# Side-chain swaps in a minibinder against a phage tail assembly chaperone

The target is a phage tail assembly chaperone from Clostridium beijerinckii, or possibly one domain of it.

Target sequence: MFNKMLKKIIKRIISSNIKYQTDTVIIYRLNIPIKLRALNAQEIREIREKSIDNIEFVAKLIVTSTINFNWGSQILLNAFKTSDSKDVIMNILLAGEMKLLGEKVIKLSKYYILIDKILEAIKKAFLKSYN

Starting binder sequence: MSEKTKEAIEEAARLLDELAEAIRKGDNDGIIETLERIGDVLQNKVKSKPYFEFFLKSMELIGDAINGNSGLSPEEIMERFEKAAEEFERRMKQ

Folding the sequences together gives this model.
Amino acid sequence: MFNKMLKKIIKRIISSNIKYQTDTVIIYRLNIPIKLRALNAQEIREIREKSIDNIEFVAKLIVTSTINFNWGSQILLNAFKTSDSKDVIMNILLAGEMKLLGEKVIKLSKYYILIDKILEAIKKAFLKSYN
Amino acid sequence: MSEKTKEAIEEAARLLDELAEAIRKGDNDGIIETLERIGDVLQNKVKSKPYFEFFLKSMELIGDAINGNSGLSPEEIMERFEKAAEEFERRMKQ
Repeated sequence: MFNKMLKKIIKRIISSNIKYQTDTVIIYRLNIPIKLRALNAQEIREIREKSIDNIEFVAKLIVTSTINFNWGSQILLNAFKTSDSKDVIMNILLAGEMKLLGEKVIKLSKYYILIDKILEAIKKAFLKSYN
Repeated sequence: MSEKTKEAIEEAARLLDELAEAIRKGDNDGIIETLERIGDVLQNKVKSKPYFEFFLKSMELIGDAINGNSGLSPEEIMERFEKAAEEFERRMKQ
């Protein structure tokens, strides 16, 4: 019974297509479609830790989440005379456009953030329970 | 609570970290193995019904989050998890 219930849950988790939820945002000023994917909580945490400020954080979110082209392609790096895809974004996009894209990435990521929160909360509840 | 039981709970906690990483990676074999190991630890070492029932309910809700088959929003899933956690804490206070 116990093992049967757990096996059923495992099967459901594994058989689920863990598709990254995606959305396409059109930057109308440039006529560029940007296809974004959800990020998990670890990806977001790492980006936040490596970023000096909020502007850099949002730029890195956009770089990491974009799946329909490469912000760090050699063509783009050469065009903006940089080695860093973050700089390409900051040269191409207006602050409002960066904000829009960053907000979309976070909205898409809600389910992955939720899963990490649940797992951390179980751990904390277990460790608290023997005091 | 015995030292062996405390060690088992800490082992389950470490396995929960491994589970989170396996899910982040989409590592299906890792997910299966880690879930089975947590189940084994809770069933055979912790031997406490509240821990196992809380774990199972939580995994059911994670399944709902991954596949979206219930139509539950992230907020609704979190609300149900919080109720399960409150019940676990209540049972552990008796």

All structures and effects described here are computed predictions, and none has been confirmed by experiment.

1. The first design swaps Q to Y at position 43 and F to Y at position 88. Binder Q43 touches target F2, and binder F88 lies against target A125, F126 and S129. Calculations indicate that the pair is neutral toward complex formation. Both tyrosines keep these partners, with Y88 now hydrogen bonding to S129, while binder Y51 loses its own bond to that serine. One bond may simply replace another. The starting binder remains the parent sequence.

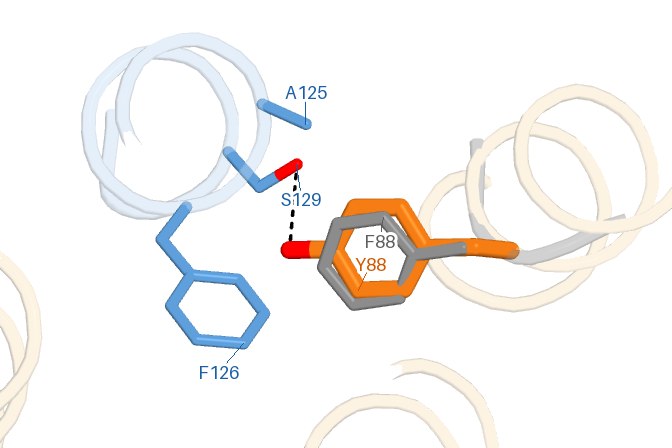
F to Y at position 88 beside target A125, F126 and S129, with the old side chain gray, the new one orange and target residues blue. These views use one predicted model apiece and draw its polar contacts as dashes; the text follows the consensus of the predictions, so the two can differ.

2. This design swaps A to V at position 20, which grazes target D116 and L119, and L to I at position 72, which has a backbone hydrogen bond to target Y111. Predicted affinity seems the same as the parent's. Binder V20 rests on L119, apparently to little effect, and the backbone bond survives the change of side chain.

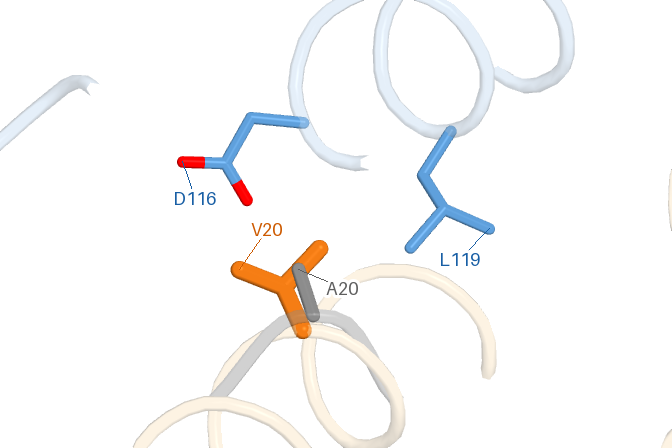
A to V at position 20, with target D116 and L119.

3. The swaps are R to N at position 24 and F to Y at position 52. Binder R24 touches target N40 and Q42 and pairs with D116, but lies near the positive R45; binder F52 touches target F2. Modelled binding strength grows. N24 contacts N40 and makes a backbone hydrogen bond with it, while Y52 has no steady partner here. The new bond or relief from the close approach to R45 may help, though neither swap is tested alone. This design becomes the parent sequence.

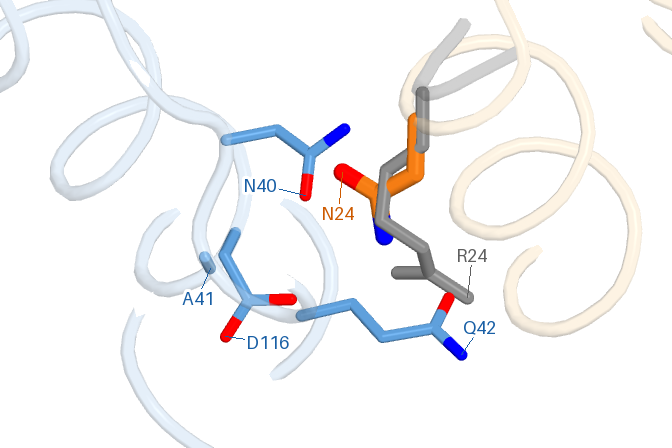
R to N at position 24, with target N40, A41, Q42 and D116.

4. Next come L to Y at position 35, which touches target I10, and E to Y at position 75, which forms a salt bridge with target K110. Calculations indicate that these swaps disfavor complex formation. Binder Y35 reaches target L6, I9 and I10, while Y75 holds no steady contact. The lost charge pair, or a bulky polar ring among aliphatic side chains, could be responsible. Both swaps are dropped.

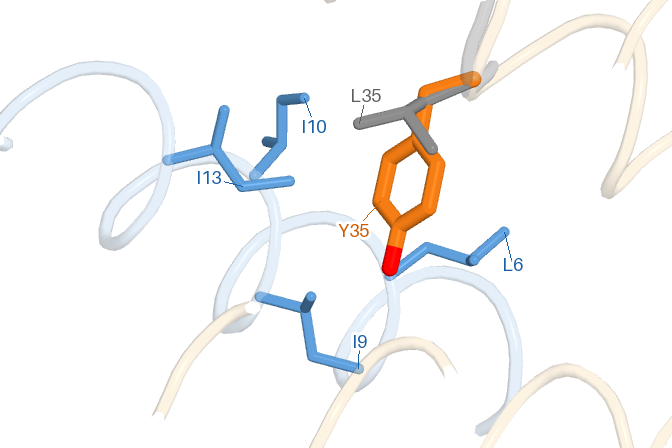
L to Y at position 35, with target L6, I9, I10 and I13.

5. The single swap is I to M at position 66, where isoleucine contacts target S16, I18 and I115. Predicted affinity appears higher than the parent's. Methionine keeps those partners, adds target I13 and forms a backbone-to-backbone hydrogen bond with I18. Its longer, unbranched side chain probably fits this hydrophobic patch while letting the backbones meet. This design becomes the parent sequence.

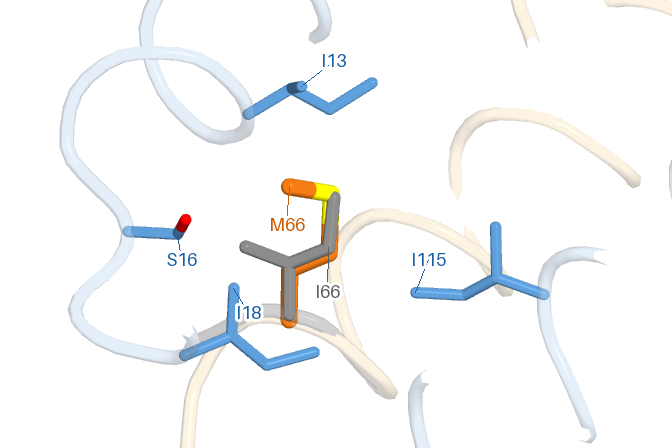
I to M at position 66, with target I13, S16, I18 and I115.

6. This design swaps Q to N at position 43, against target F2, and A to P at position 65, against target I115. Computed binding strength shrinks. Binder N43 still touches F2, but P65 shifts to target Y111, and binder I62 and M66 lose target L119 and I13, respectively. Proline lacks the amide hydrogen a helix uses and may distort the binder's third helix, although its effect is not isolated. The parent stays.

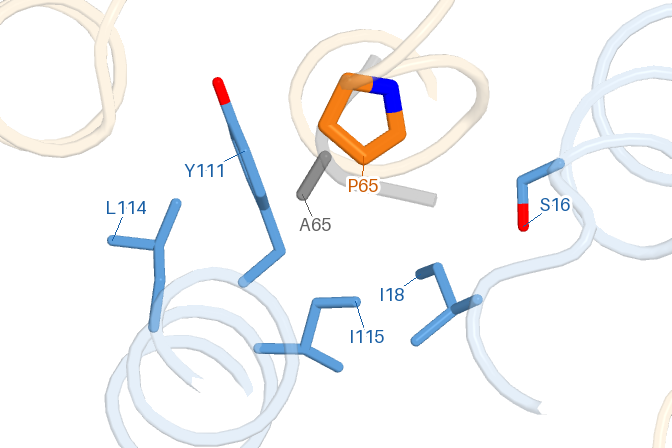
A to P at position 65, with target Y111, L114 and I115.

7. The swaps are E to R at position 10, which touches and hydrogen bonds to target Y130, and N to H at position 67, which brushes target R12, S16 and N17. Calculations show no clear effect on complex formation. Binder R10 keeps the hydrogen bond, and H67 rests against R12 and S16, bonding to target S15 and the R12 backbone. These added contacts bring no evident benefit.

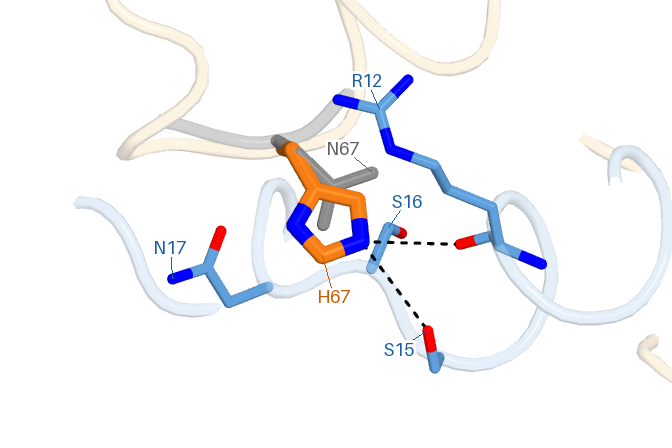
N to H at position 67, with target R12, S15, S16 and N17.

8. Here M to I at position 1 accompanies M to F at position 78; the methionines touch target Y130 and L114, respectively. Predicted affinity seems unchanged. Binder I1 loses its contact, while F78 keeps L114 and adds target K117. The changes may cancel, or both may be minor.

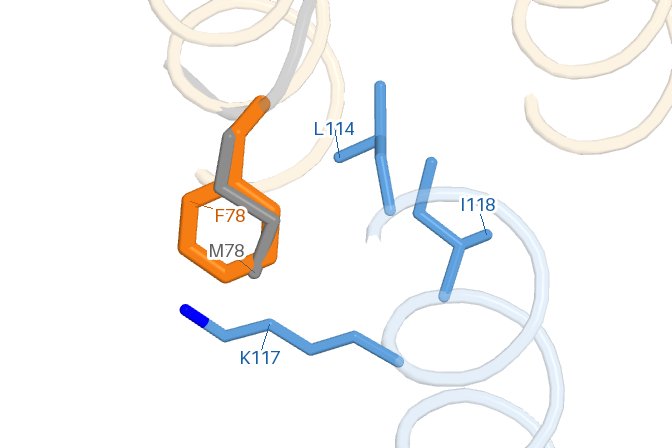
M to F at position 78, with target L114, K117 and I118.

9. The swap is E to S at position 33, where glutamate has no stable target contact. Modelled binding strength persists. Serine also finds no partner, as expected away from the interface.

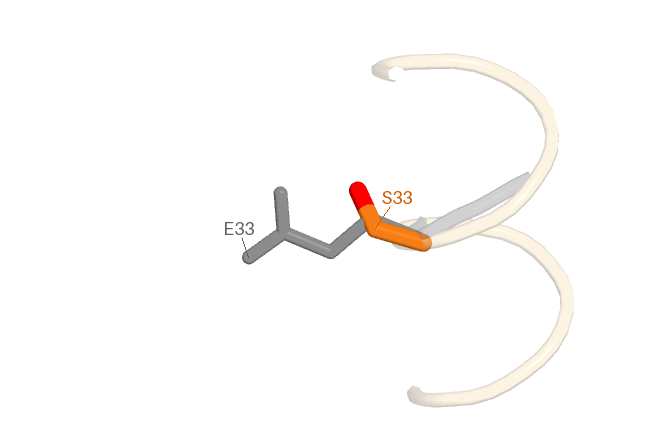
E to S at position 33, with no target residue close enough to draw.

10. This design swaps K to E at position 6, against target Y130, and G to D at position 26, which grazes target K19. Calculations indicate that the pair leaves complex formation about as favorable as before. Binder E6 keeps Y130, and D26 gains a salt bridge with K19. A charge pair made from a loop may barely repay the cost of shedding water.

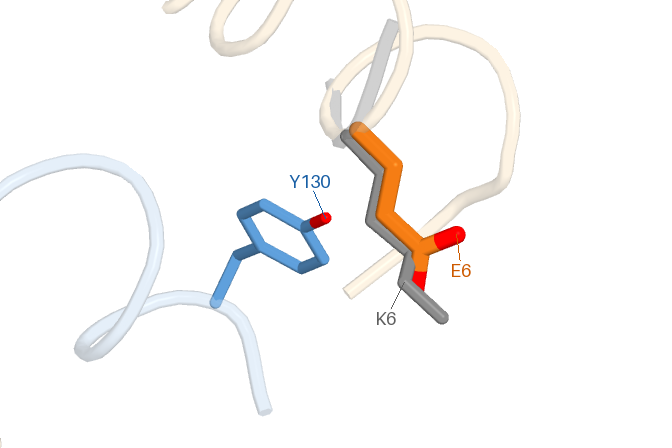
K to E at position 6, with target Y130.

11. The swap is I to K at position 32, where isoleucine lies against target I10 and I14. Expected affinity appears to match the parent's. Lysine retains only I10, its hydrocarbon stem perhaps standing in for part of the isoleucine.

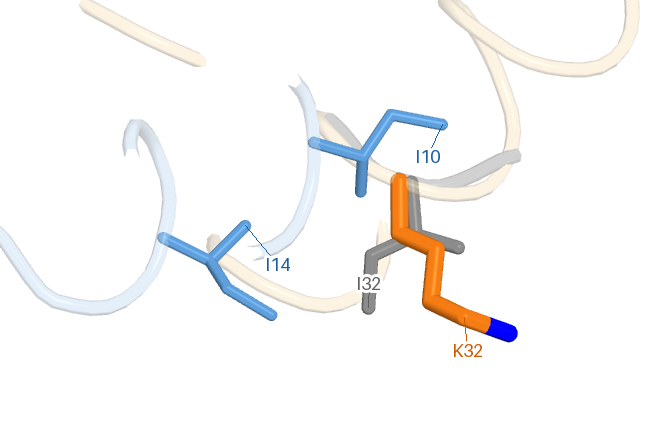
I to K at position 32, with target I10 and I14.

12. Next is L to V at position 16, where leucine contacts target I122, K123 and F126. Computed binding strength holds. Valine touches target L119 instead, and binder Y51 and Y52 gain hydrogen bonds to the target backbone, which may compensate.

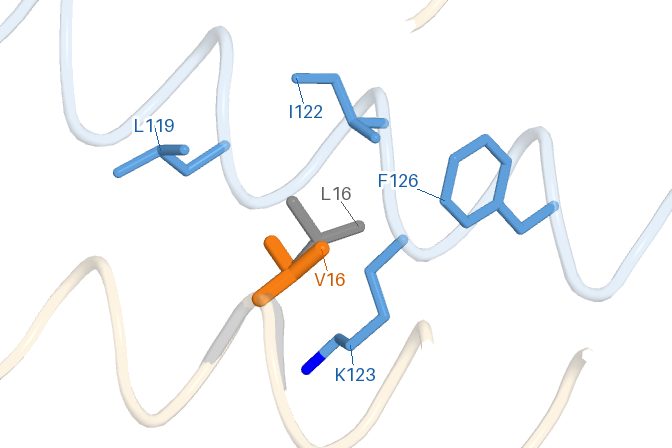
L to V at position 16, with target L119, I122, K123 and F126.

13. The swaps are N to K at position 24, which bonds to target N40, and M to R at position 78, which touches target L114. Calculations rate them neutral toward complex formation. Binder K24 trades N40 for a salt bridge with target D116, and R78 keeps L114. Positive charge at position 24 therefore seems tolerable in itself.

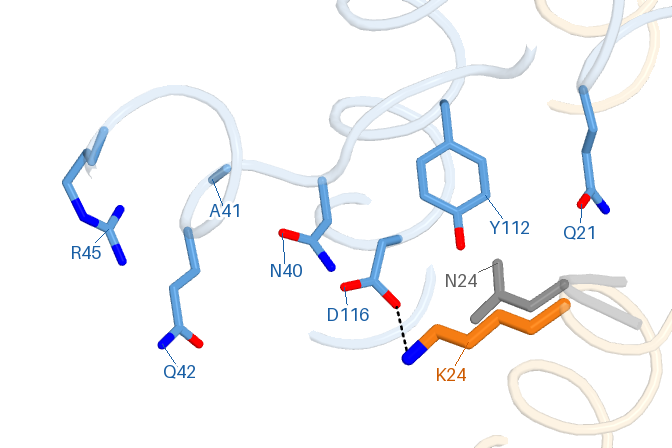
N to K at position 24, with target N40, R45 and D116.

14. This design swaps N to Y at position 67, loosely beside target R12, S16 and N17, and P to A at position 74, against target K110 and Y111. Predicted affinity seems level with the parent's. Binder Y67 leans on R12 and A74 keeps both partners, suggesting that neither site needs its original side chain.

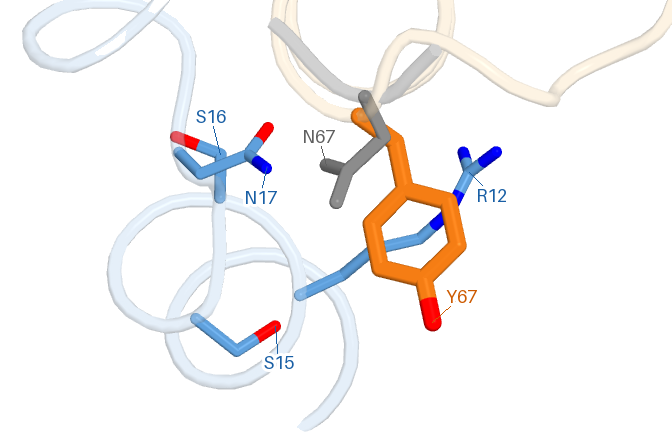
N to Y at position 67, with target R12, S15, S16 and N17.

15. The swap is S to R at position 48, a loop site without a steady target partner. Modelled binding strength stays about the same. Arginine gains no lasting contact either, which likely explains the result.

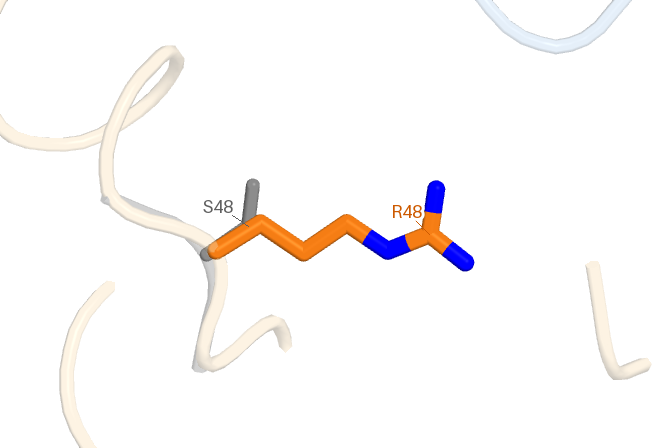
S to R at position 48, with no target residue close enough to draw.

16. The swaps are N to A at position 24, which bonds to target N40, and D to N at position 64, which forms a salt bridge with target R12. Calculations indicate that they disfavor complex formation. Binder A24 scarcely reaches N40, and N64 offers R12 only an uncharged hydrogen-bonding group. Either weakened polar contact could account for the decline, and the parent stays.

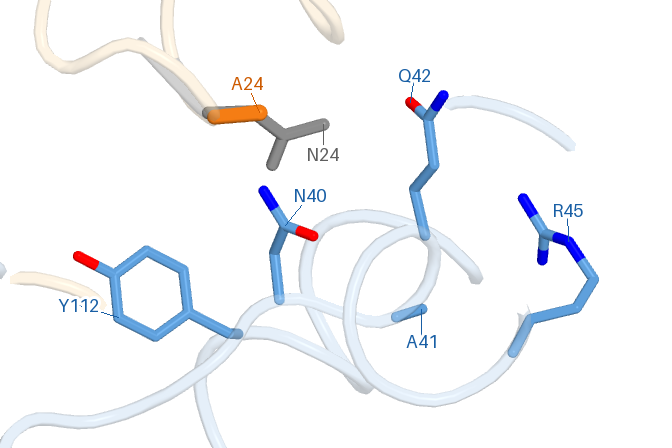
N to A at position 24, with target N40, Q42 and R45.

17. The swap is I to V at position 62, where isoleucine meets target I115, I118 and L119. Predicted affinity appears similar to the parent's. The shorter valine keeps only I115; the contacts do not explain why this is tolerated.

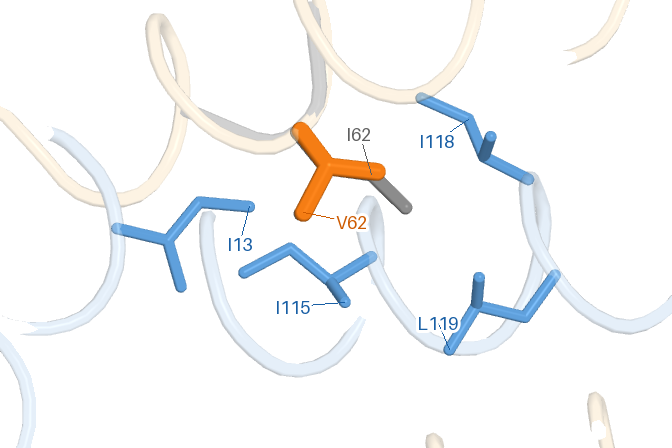
I to V at position 62, with target I13, I115, I118 and L119.

18. This design swaps Q to M at position 43, against target F2. Computed binding strength persists. Methionine also rests on F2, suggesting that this contact does not depend on the amide.

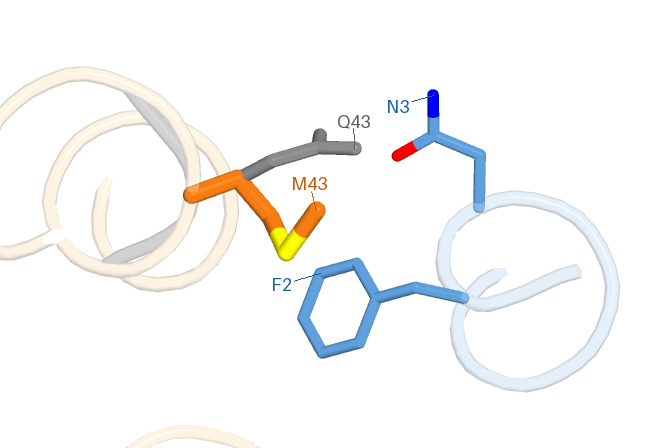
Q to M at position 43, with target F2 and N3.

Design 5 is the best overall, as no later swap is carried forward. It contains R to N at position 24, F to Y at position 52 and I to M at position 66. Its interface is confidently modelled, and its predicted binding is far better than the starting binder's.

Final binder sequence: MSEKTKEAIEEAARLLDELAEAINKGDNDGIIETLERIGDVLQNKVKSKPYYEFFLKSMELIGDAMNGNSGLSPEEIMERFEKAAEEFERRMKQ

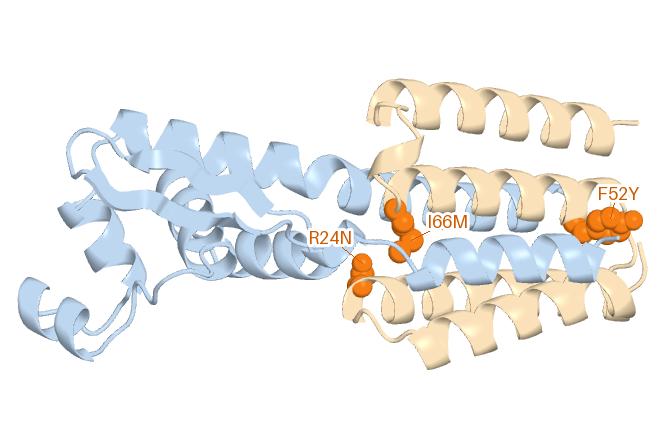
The final complex, with the target pale blue, the binder pale orange and side chains that differ from the start as orange spheres.

The predictions favor a broad hydrophobic face against the target's helices. Binder L35, L56 and M59 cover the stretch from target F2 to I10, while binder L16, F54, I62, F81 and F88 cover that from target I115 to F126, with valine tolerated at 16 or 62. The clearest preference is for flexible methionine over isoleucine at binder position 66, between target I13, I18 and I115.

Around this face, the predictions favor binder N24 together with Y52, and acidic residues at 64 and 75 opposite target R12 and K110, although this evidence comes from paired swaps. Extra contacts from binder positions 20, 26, 67 and 78 show no clear gain. The binder combinations to avoid are Y35 with Y75, N43 with P65, and A24 with N64, each of which removes a salt bridge or puts proline in an interface helix.